The target is a bacterial phosphohydrolase. Its binding site is a mostly helical surface, where hydrophobic side chains lie among charged ones, together with some neighboring loops.

Target sequence: MPRLSERFDDAFRYAHEVHATQTRKGTEAPYIGHLMGVASIVLDDGGTEDEAIAALLHDAAEDHGGRARLEDIRTRFGDAVARIVEDCTDCWDQPKKPWAERKLAFVEHARHLPAPSLRVSAADKVHNAYAILRDLRNVGEAVWTRFNAGADDVFAYYHSLVRAYKEAGGGRLVDELERIVRGIEREMGY

The starting design was a 66-residue minibinder: MSRSEIIREVLDFMRAMRGGRPVHLSEAFDILEKAYDYDEELYRLLFAEFIEVFRNSDDDDDDDYR

Predicted complex (target, then binder):
């Protein structure tokens, strides 16, 4: 009984094609690496195929085509995948709304995430928060020059997210995120 | 913290904000979490106010680890 099917292969190809020219902000690293990392965390947590596919696709609508992209995902991969991608999308507009507005709204939205969306959303934040912690340990306070928001605002966002995710149901990934956020707090001298 | 102490803290903050003091996201989260625990109507009022404040900001940054 296979746990992943050709649907996962198709999703991987789709994600690569959609993000083909995209890199992680401020680097030359292909964006697919982030998507693979999130999918890996979802699978390690015991996520379903739909959840792993949604992890690969979670930024496709936000970064490349908004609502039209979401409907293409629904057509190709089903409604369950599309609902998770929709729940992980914090901005539908180009140009994007201001960062602080988006993060404030997303924290409120996160309090109400259904379990599949919570797993994928938390996995995304674990992947990003661990990268912050790793870079903070390697280059110190210079990591914060990658954010206009400043260290205090970024930390406050992740701290508030942990509380919101706990309200939505919590779980092992939320516990892991909390540990990473506490690690960031320690490195910052808080 | 009592409900009346939270309400006073909120009103003092809103007064400072109306006086033109810039608002940072960390400050907004701090007071919103206090309000959330003690007064749902106050939380919703504050949330709407902070959304409007940040909507009008020039903060157009993306997340760095995207």
């Amino acid at each position: 009984m296979p746990r992943l099917s050709e649907r996962f292969d198709d999703a991987f190809r789709y994600a690569h094609e959609v993000h083909a020219t995209q890199t992680r902000k401020g680097t030359e690293a292909p964006y697919i690496g982030h998507l693979m990392g999130v999918a890996s965390i979802v699978l390690d947590d015991g996520g379903t195929e739909d959840e792993a596919i949604a992890a690969l696709l979670h930024d496709a609508a936000e970064d490349h085509g908004g609502r039209a992209r979401l409907e293409d995902i629904r057509t190709r991969f089903g409604d369950a995948v599309a609902r998770i991608v929709e729940d992980c999308t914090d901005c539908w507009d180009q140009p994007k709304k201001p960062w602080a507005e988006r993060k404030l709204a997303f924290v409120e939205h996160a309090r109400h995430l259904p379990a599949p969306s919570l797993r994928v959303s938390a996995a995304d934040k674990v992947h990003n928060a661990y990268a912050i912690l790793r870079d903070l340990r390697n280059v110190g306070e210079a990591v914060w020059t990658r954010f206009n928001a400043g260290a205090d605002d970024v930390f406050a966002y992740y701290h508030s997210l942990v509380r919101a995710y706990k309200e939505a149901g919590g779980g092992r990934l939320v516990d892991e995120l909390e540990r990473i956020v506490r690690g960031i707090e320690r490195e910052m001298g808080y | 913290m009592s409900r009346s102490e939270i309400i006073r803290e909120v009103l003092d903050f809103m007064r400072a904000m109306r006086g033109g003091r810039p608002v940072h996201l960390s400050e907004a989260f701090d007071i919103l979490e206090k309000a959330y625990d003690y007064d749902e109507e106050l939380y919703r009022l504050l949330f709407a106010e902070f959304i409007e404040v940040f909507r009008n900001s020039d903060d157009d940054d993306d997340d760095d680890y995207r």

The binder's second and third helices lay against the target around Leu104, while its acidic C-terminal tail reached toward target Arg24, Lys25 and Ile132. All structures and binding effects described here are model predictions, so experiments might show something different.

## Step 1: Phe47Ile/Phe50Tyr

For Phe47Ile/Phe50Tyr, the model expected binding to fall sharply from that of the starting design. In the binder's third helix, Phe47 had rested against target Leu104 and Glu108, while Phe50 grazed Leu104. The variant could not be placed reliably. Losing one ring or adding a hydroxyl to the other may have disturbed this hydrophobic patch.

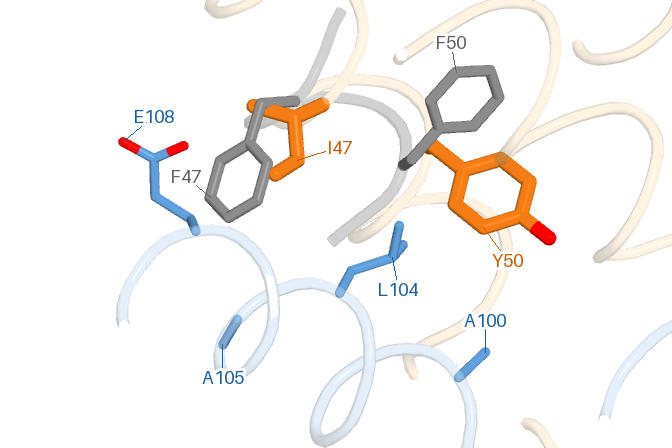
Phe47Ile/Phe50Tyr near target Leu104 and Glu108, with old side chains in gray, new ones in orange and target residues in blue. Throughout, dashed lines are the polar contacts of just the one model drawn; the text counts only contacts that most of the models share.

## Step 2: Tyr43Gly/Phe50Pro

The Tyr43Gly/Phe50Pro variant was predicted to bind far less strongly than the best design so far. Binder Tyr43 had hydrogen-bonded to target Glu108, which glycine has no side chain to do. No dependable pose emerged, perhaps because both glycine and proline tend to destabilize helices.

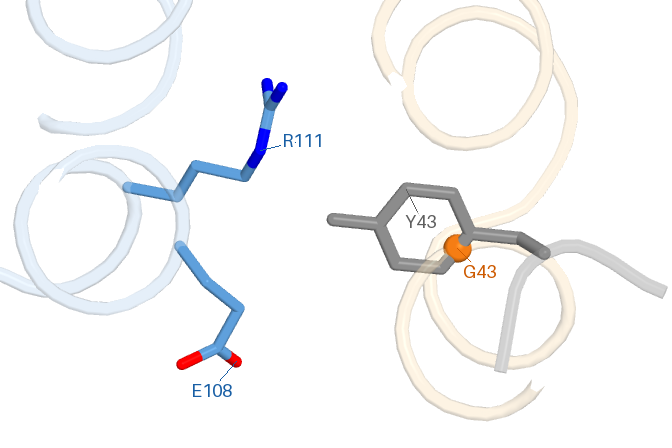
Tyr43Gly beside target Glu108 and Arg111.

## Step 3: Leu32Phe/Asp59Glu

For predicted binding, Leu32Phe/Asp59Glu was strongly detrimental. Leu32, in the binder's second helix, had brushed target Leu104, and tail residue Asp59 had hydrogen-bonded to the backbone of target Trp99 and Ala100. Either larger replacement may have fitted poorly, but the complex was too uncertain to tell.

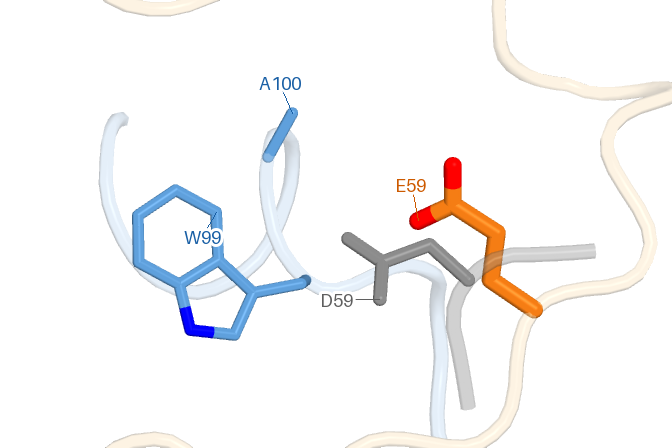
Asp59Glu beside target Trp99 and Ala100.

## Step 4: Phe29Tyr/Arg66Asn

With Phe29Tyr/Arg66Asn, the model expected binding to fall. In the second helix, Tyr29 kept most of phenylalanine's packing and hydrogen-bonded to the backbone of target Lys103, but lost target Tyr157. At the tail's tip, Asn66 made only light contacts where arginine had formed salt bridges with the target's Asp59 and Asp63. Burying a hydroxyl or losing the charge could each have been costly.

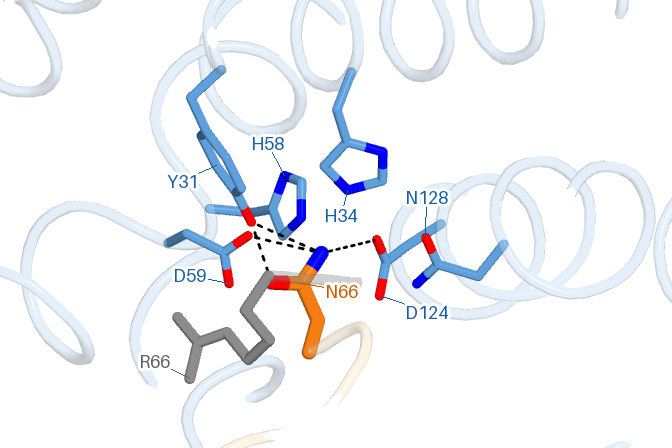
Arg66Asn near target Tyr31, Asp59 and Asp124, with the old binder laid onto the new pose.

## Step 5: Phe50Trp/Arg66Tyr

In the model, the Phe50Trp/Arg66Tyr variant seemed to bind less strongly than the best design so far. Binder Trp50 still only skimmed target Leu104. Tyr66 traded arginine's salt bridges for packing around target Ile132 and Phe147 and hydrogen bonds to Asp135 and Arg146. Binder Asp64 and Tyr65 lost contacts there, suggesting that the new ring largely displaced its neighbors.

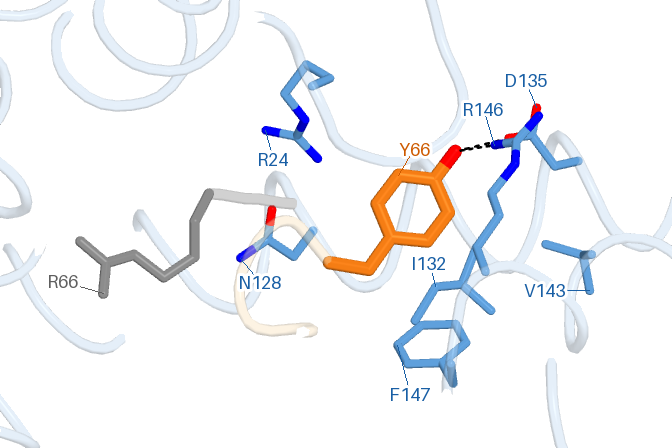
Arg66Tyr near target Ile132, Asp135 and Arg146, with the old binder laid onto the new pose.

## Step 6: Phe29Asp/Phe47Tyr

For computed binding, Phe29Asp/Phe47Tyr was detrimental. Binder Asp29 touched target Ala156 and hydrogen-bonded to Ser160, but gave up the ring's contacts with Leu104, Val107 and Tyr157. Binder Tyr47 packed as phenylalanine had, so the likelier cause was putting a small, charged residue into a hydrophobic site.

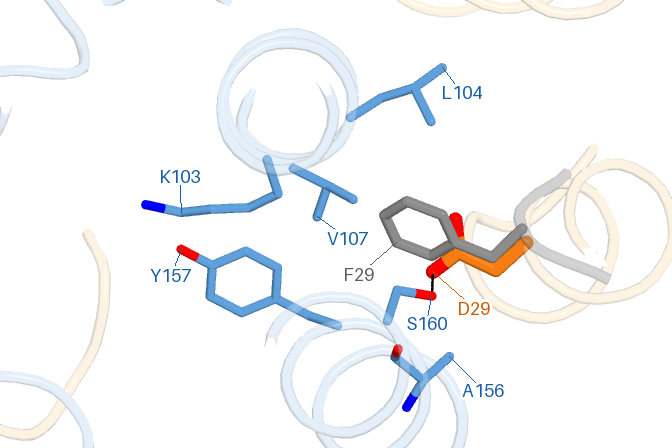
Phe29Asp among target Leu104, Val107, Tyr157 and Ser160.

## Step 7: Leu25Tyr/Asp62Glu

For Leu25Tyr/Asp62Glu, the model expected binding to weaken. Tyr25 kept leucine's partners, target Trp99, Ala100 and Asp153, but its bulk may have shifted the second helix: binder Ser26 lost a hydrogen bond to Asp153, and binder Phe29 changed some partners. In the tail, Glu62 kept aspartate's charge yet lost its salt bridges to target Lys96 and Arg102.

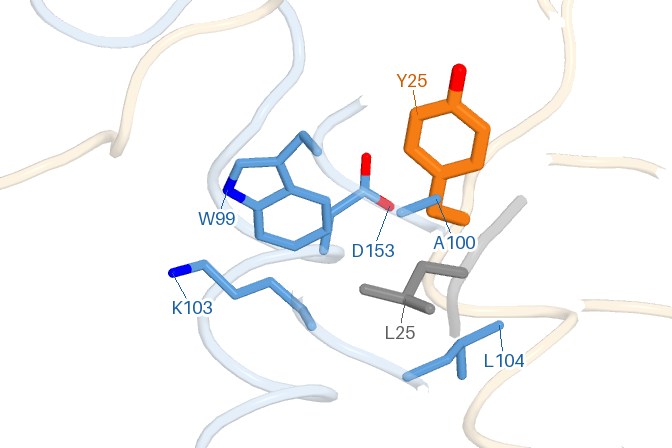
Leu25Tyr beside target Trp99, Ala100 and Asp153.

## Step 8: Phe47Ser/Asp61Phe

The Phe47Ser/Asp61Phe variant was predicted to bind less strongly than the best design so far. Tail residue Phe61 added packing against target Trp99 and Ala149, whereas binder Ser47 hardly reached target Leu104 and lost Glu108. A ring gained on a flexible tail may not have made up for one removed from a helix.

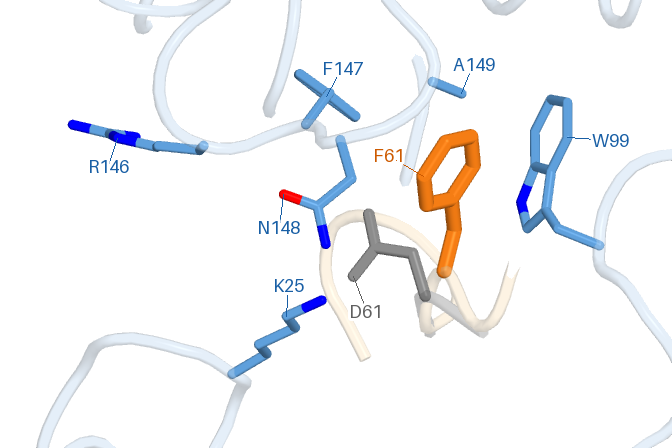
Asp61Phe near target Trp99, Asn148 and Ala149.

## Step 9: Arg55Tyr/Ser57Asp

For modelled binding, Arg55Tyr/Ser57Asp was highly detrimental. Arg55, in the third helix, had formed a salt bridge with target Glu101, and binder loop residue Ser57 had lightly touched target Pro98. The variant had no convincing placement. Extra negative charge near Glu101 is one possible explanation.

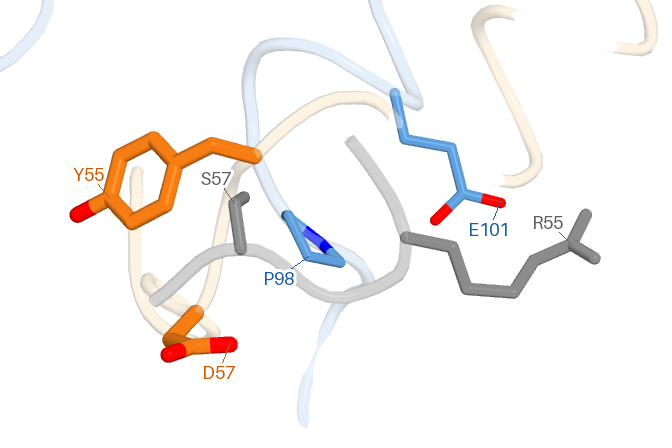
Arg55Tyr/Ser57Asp near target Pro98 and Glu101, with the variant laid onto the earlier design's pose.

## Step 10: Tyr38Val/Arg55His

For Tyr38Val/Arg55His, the model expected binding to rise. Binder His55 stayed against target Glu101, with a hydrogen bond replacing the salt bridge, while position 38 in the second helix made no lasting target contact before or after. Elsewhere, binder Leu32 gained packing on target Leu104 and binder Arg66 a hydrogen bond to target Tyr31, though binder Ile51 lost target Ala105. These contacts did not clearly explain the gain. Both mutations were carried forward.

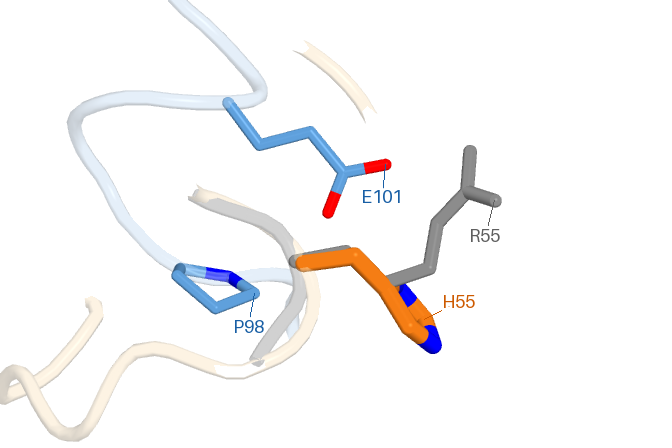
Arg55His beside target Pro98 and Glu101.

## Step 11: Ser26Asp/Glu33Met

In the prediction, the Ser26Asp/Glu33Met variant seemed to bind far less strongly than the new best design. Along the second helix, Ser26 had hydrogen-bonded to target Asp153, and Glu33 had paired with target Arg163. No trustworthy pose was found. Aspartate could be repelled by target Asp152 and Asp153, and methionine cannot form a salt bridge.

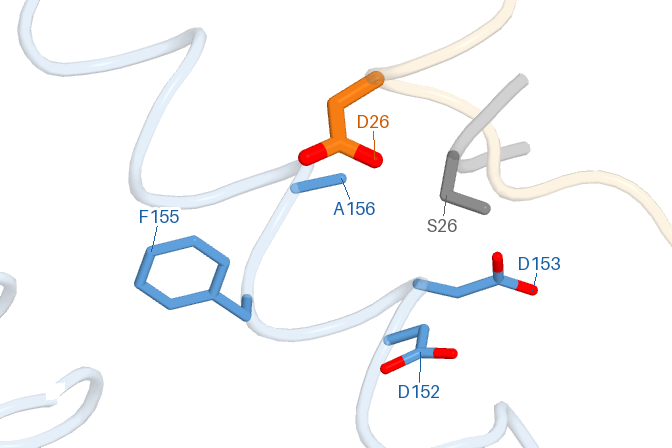
Ser26Asp near target Asp152 and Asp153, with the variant laid onto the earlier design's pose.

## Step 12: Leu25Ala/Asp63Ser

For predicted binding, Leu25Ala/Asp63Ser was beneficial. Binder Ala25 kept only target Asp153 of leucine's partners, and the helices repacked: binder Ser26, Ala28 and Phe29 gained contacts with target Asp153, Leu104 and Trp99, respectively, while binder Leu32 and Ile51 came off Leu104.

Binder Asp63 had bridged to target Arg102 and Lys103, but had also sat near the target's acidic Glu62 and Asp90. Serine only brushed target Trp99 and Phe147. Less crowding or less repulsion may have helped, though neither mutation was tested alone. Both were carried forward.

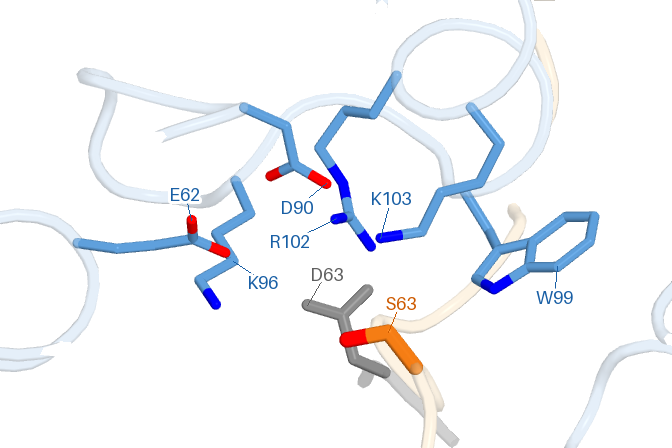
Asp63Ser among target Glu62, Asp90, Arg102 and Lys103.

## Step 13: Asp62Ser/Arg66Tyr

For Asp62Ser/Arg66Tyr, the model expected binding to hold. By now binder Asp62 made only glancing contacts, as did its replacement, and binder Arg66 lay near the like charge of target Lys96. Tyr66 settled against target Arg24, Asn128, Ala131 and Ile132. With their original salt bridges already gone, these tail positions may have had little to lose. Neither mutation was kept.

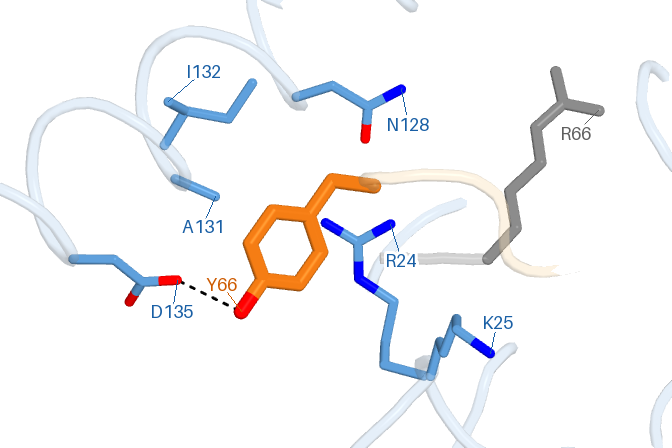
Arg66Tyr near target Arg24, Asn128 and Ile132, with the old binder laid onto the new pose.

## Step 14: Ala28Val/Tyr43Met

The Ala28Val/Tyr43Met variant was computed to bind much less strongly than the best design so far. Binder Ala28 had sat against target Leu104, and binder Tyr43 had both packed against and hydrogen-bonded to target Glu108. The variant's position was uncertain, but branched valine may have crowded Leu104, and methionine lacks tyrosine's hydroxyl.

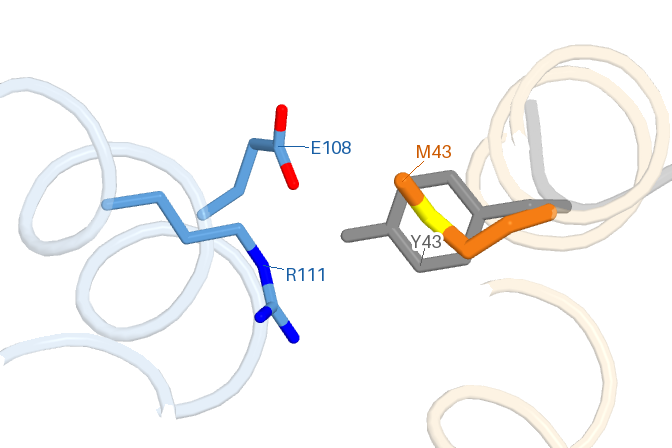
Tyr43Met beside target Glu108 and Arg111.

## Step 15: Ile51Pro/Phe54Trp

For modelled binding, Ile51Pro/Phe54Trp was severely detrimental. Both third-helix residues had contacted target Glu101, with Phe54 also covering Ala100 and Leu104. The model settled on no clear arrangement. Proline may have broken the helix, or tryptophan may have been too large.

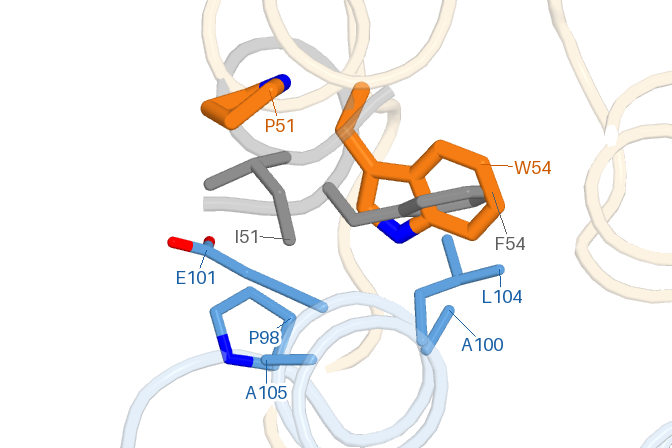
Ile51Pro/Phe54Trp near target Ala100, Glu101 and Leu104.

## Step 16: Ile51Gln/Ser63Asn

With Ile51Gln/Ser63Asn, the model expected binding to stay about level. Binder Gln51 replaced packing against target Glu101 with a hydrogen bond to its backbone, plausibly an even trade for a residue that suits helices. Binder Asn63 exchanged serine's faint contacts for one with target Lys25. The pair was not adopted.

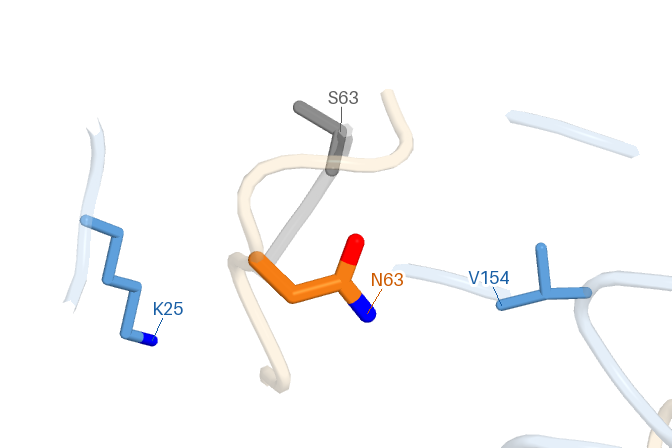
Ser63Asn with target Lys25 and Val154, with the old binder laid onto the new pose.

## Step 17: His24Lys/Arg66Tyr

The His24Lys/Arg66Tyr variant was predicted to bind about as strongly as the best design so far. Lys24, in the loop before the binder's second helix, scarcely reached target Asp152 and Asp153, much as histidine had grazed Asp153. Tyr66 removed the like charge near target Lys96, packed against Ala131 and Ile132, and hydrogen-bonded to Asp135. The contacts did not explain the lack of gain, and neither mutation was kept.

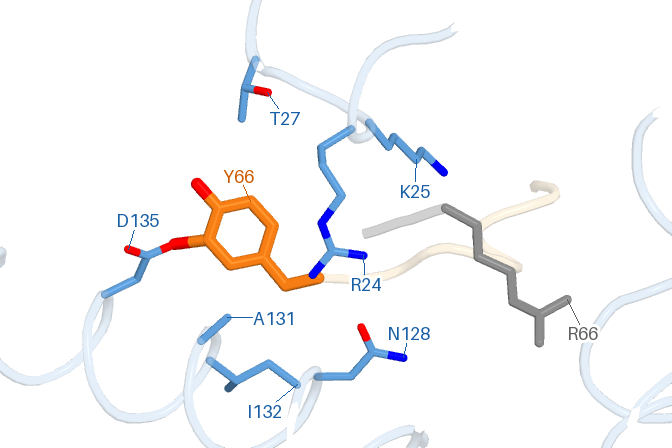
Arg66Tyr near target Ala131, Ile132 and Asp135, with the old binder laid onto the new pose.

## Step 18: Lys34Met/Ile51Gln

For predicted binding, Lys34Met/Ile51Gln was neutral. Position 34 in the second helix had no persistent target contact with either side chain. Binder Gln51 loosened isoleucine's contact with target Glu101 and lightly touched Leu104 and Ala105, again suggesting that this packing was dispensable. The best design so far stayed unchanged.

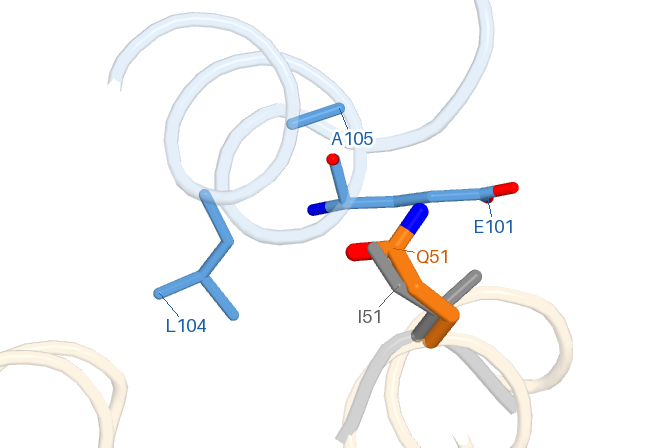
Ile51Gln beside target Glu101, Leu104 and Ala105.

## The resulting design

The best design overall came from step 12 and carried Leu25Ala/Tyr38Val/Arg55His/Asp63Ser. It was predicted to bind far better than the start, with a confidently modelled interface.

Final sequence: MSRSEIIREVLDFMRAMRGGRPVHASEAFDILEKAYDVDEELYRLLFAEFIEVFHNSDDDDDSDYR

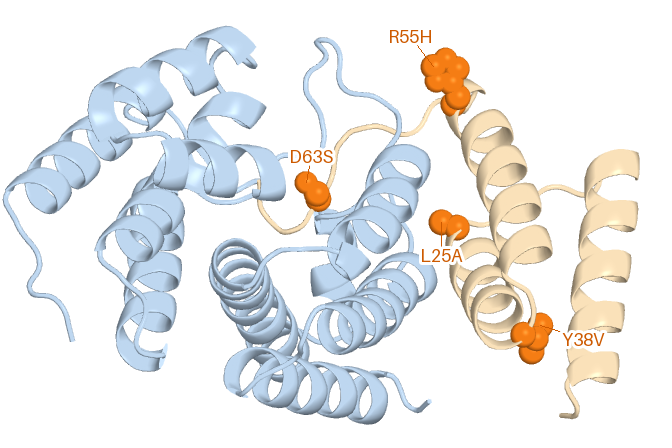
The final complex, with the target in pale blue, the binder in pale orange and side chains that differ from the start as orange spheres.

## What this target wants

The predictions favor two intact helices presenting a hydrophobic face to target Leu104, with phenylalanines at binder positions 29, 47 and 54 and small residues at 25 and 28. Polar contacts surround this core: binder Ser26 with target Asp153, binder Glu33 and Asp37 with target Arg163, binder Tyr36 with target Glu167, binder Tyr43 with target Glu108, and binder His55 with target Glu101. In the tail, Tyr65 supplies a ring for target Ile132 and a hydroxyl for Asp135. Binder positions 24, 34, 51, 62, 63 and 66 tolerated some substitutions in the final design, although added tail contacts brought no clear gain.

Because mutations came in pairs, individual preferences remain inferences. With that caution, the predictions argue against proline or glycine in the third helix, removing the core rings, adding bulk at positions 25 and 28, stripping the surrounding polar contacts, and placing acidic side chains beside target Glu101, Asp152 or Asp153.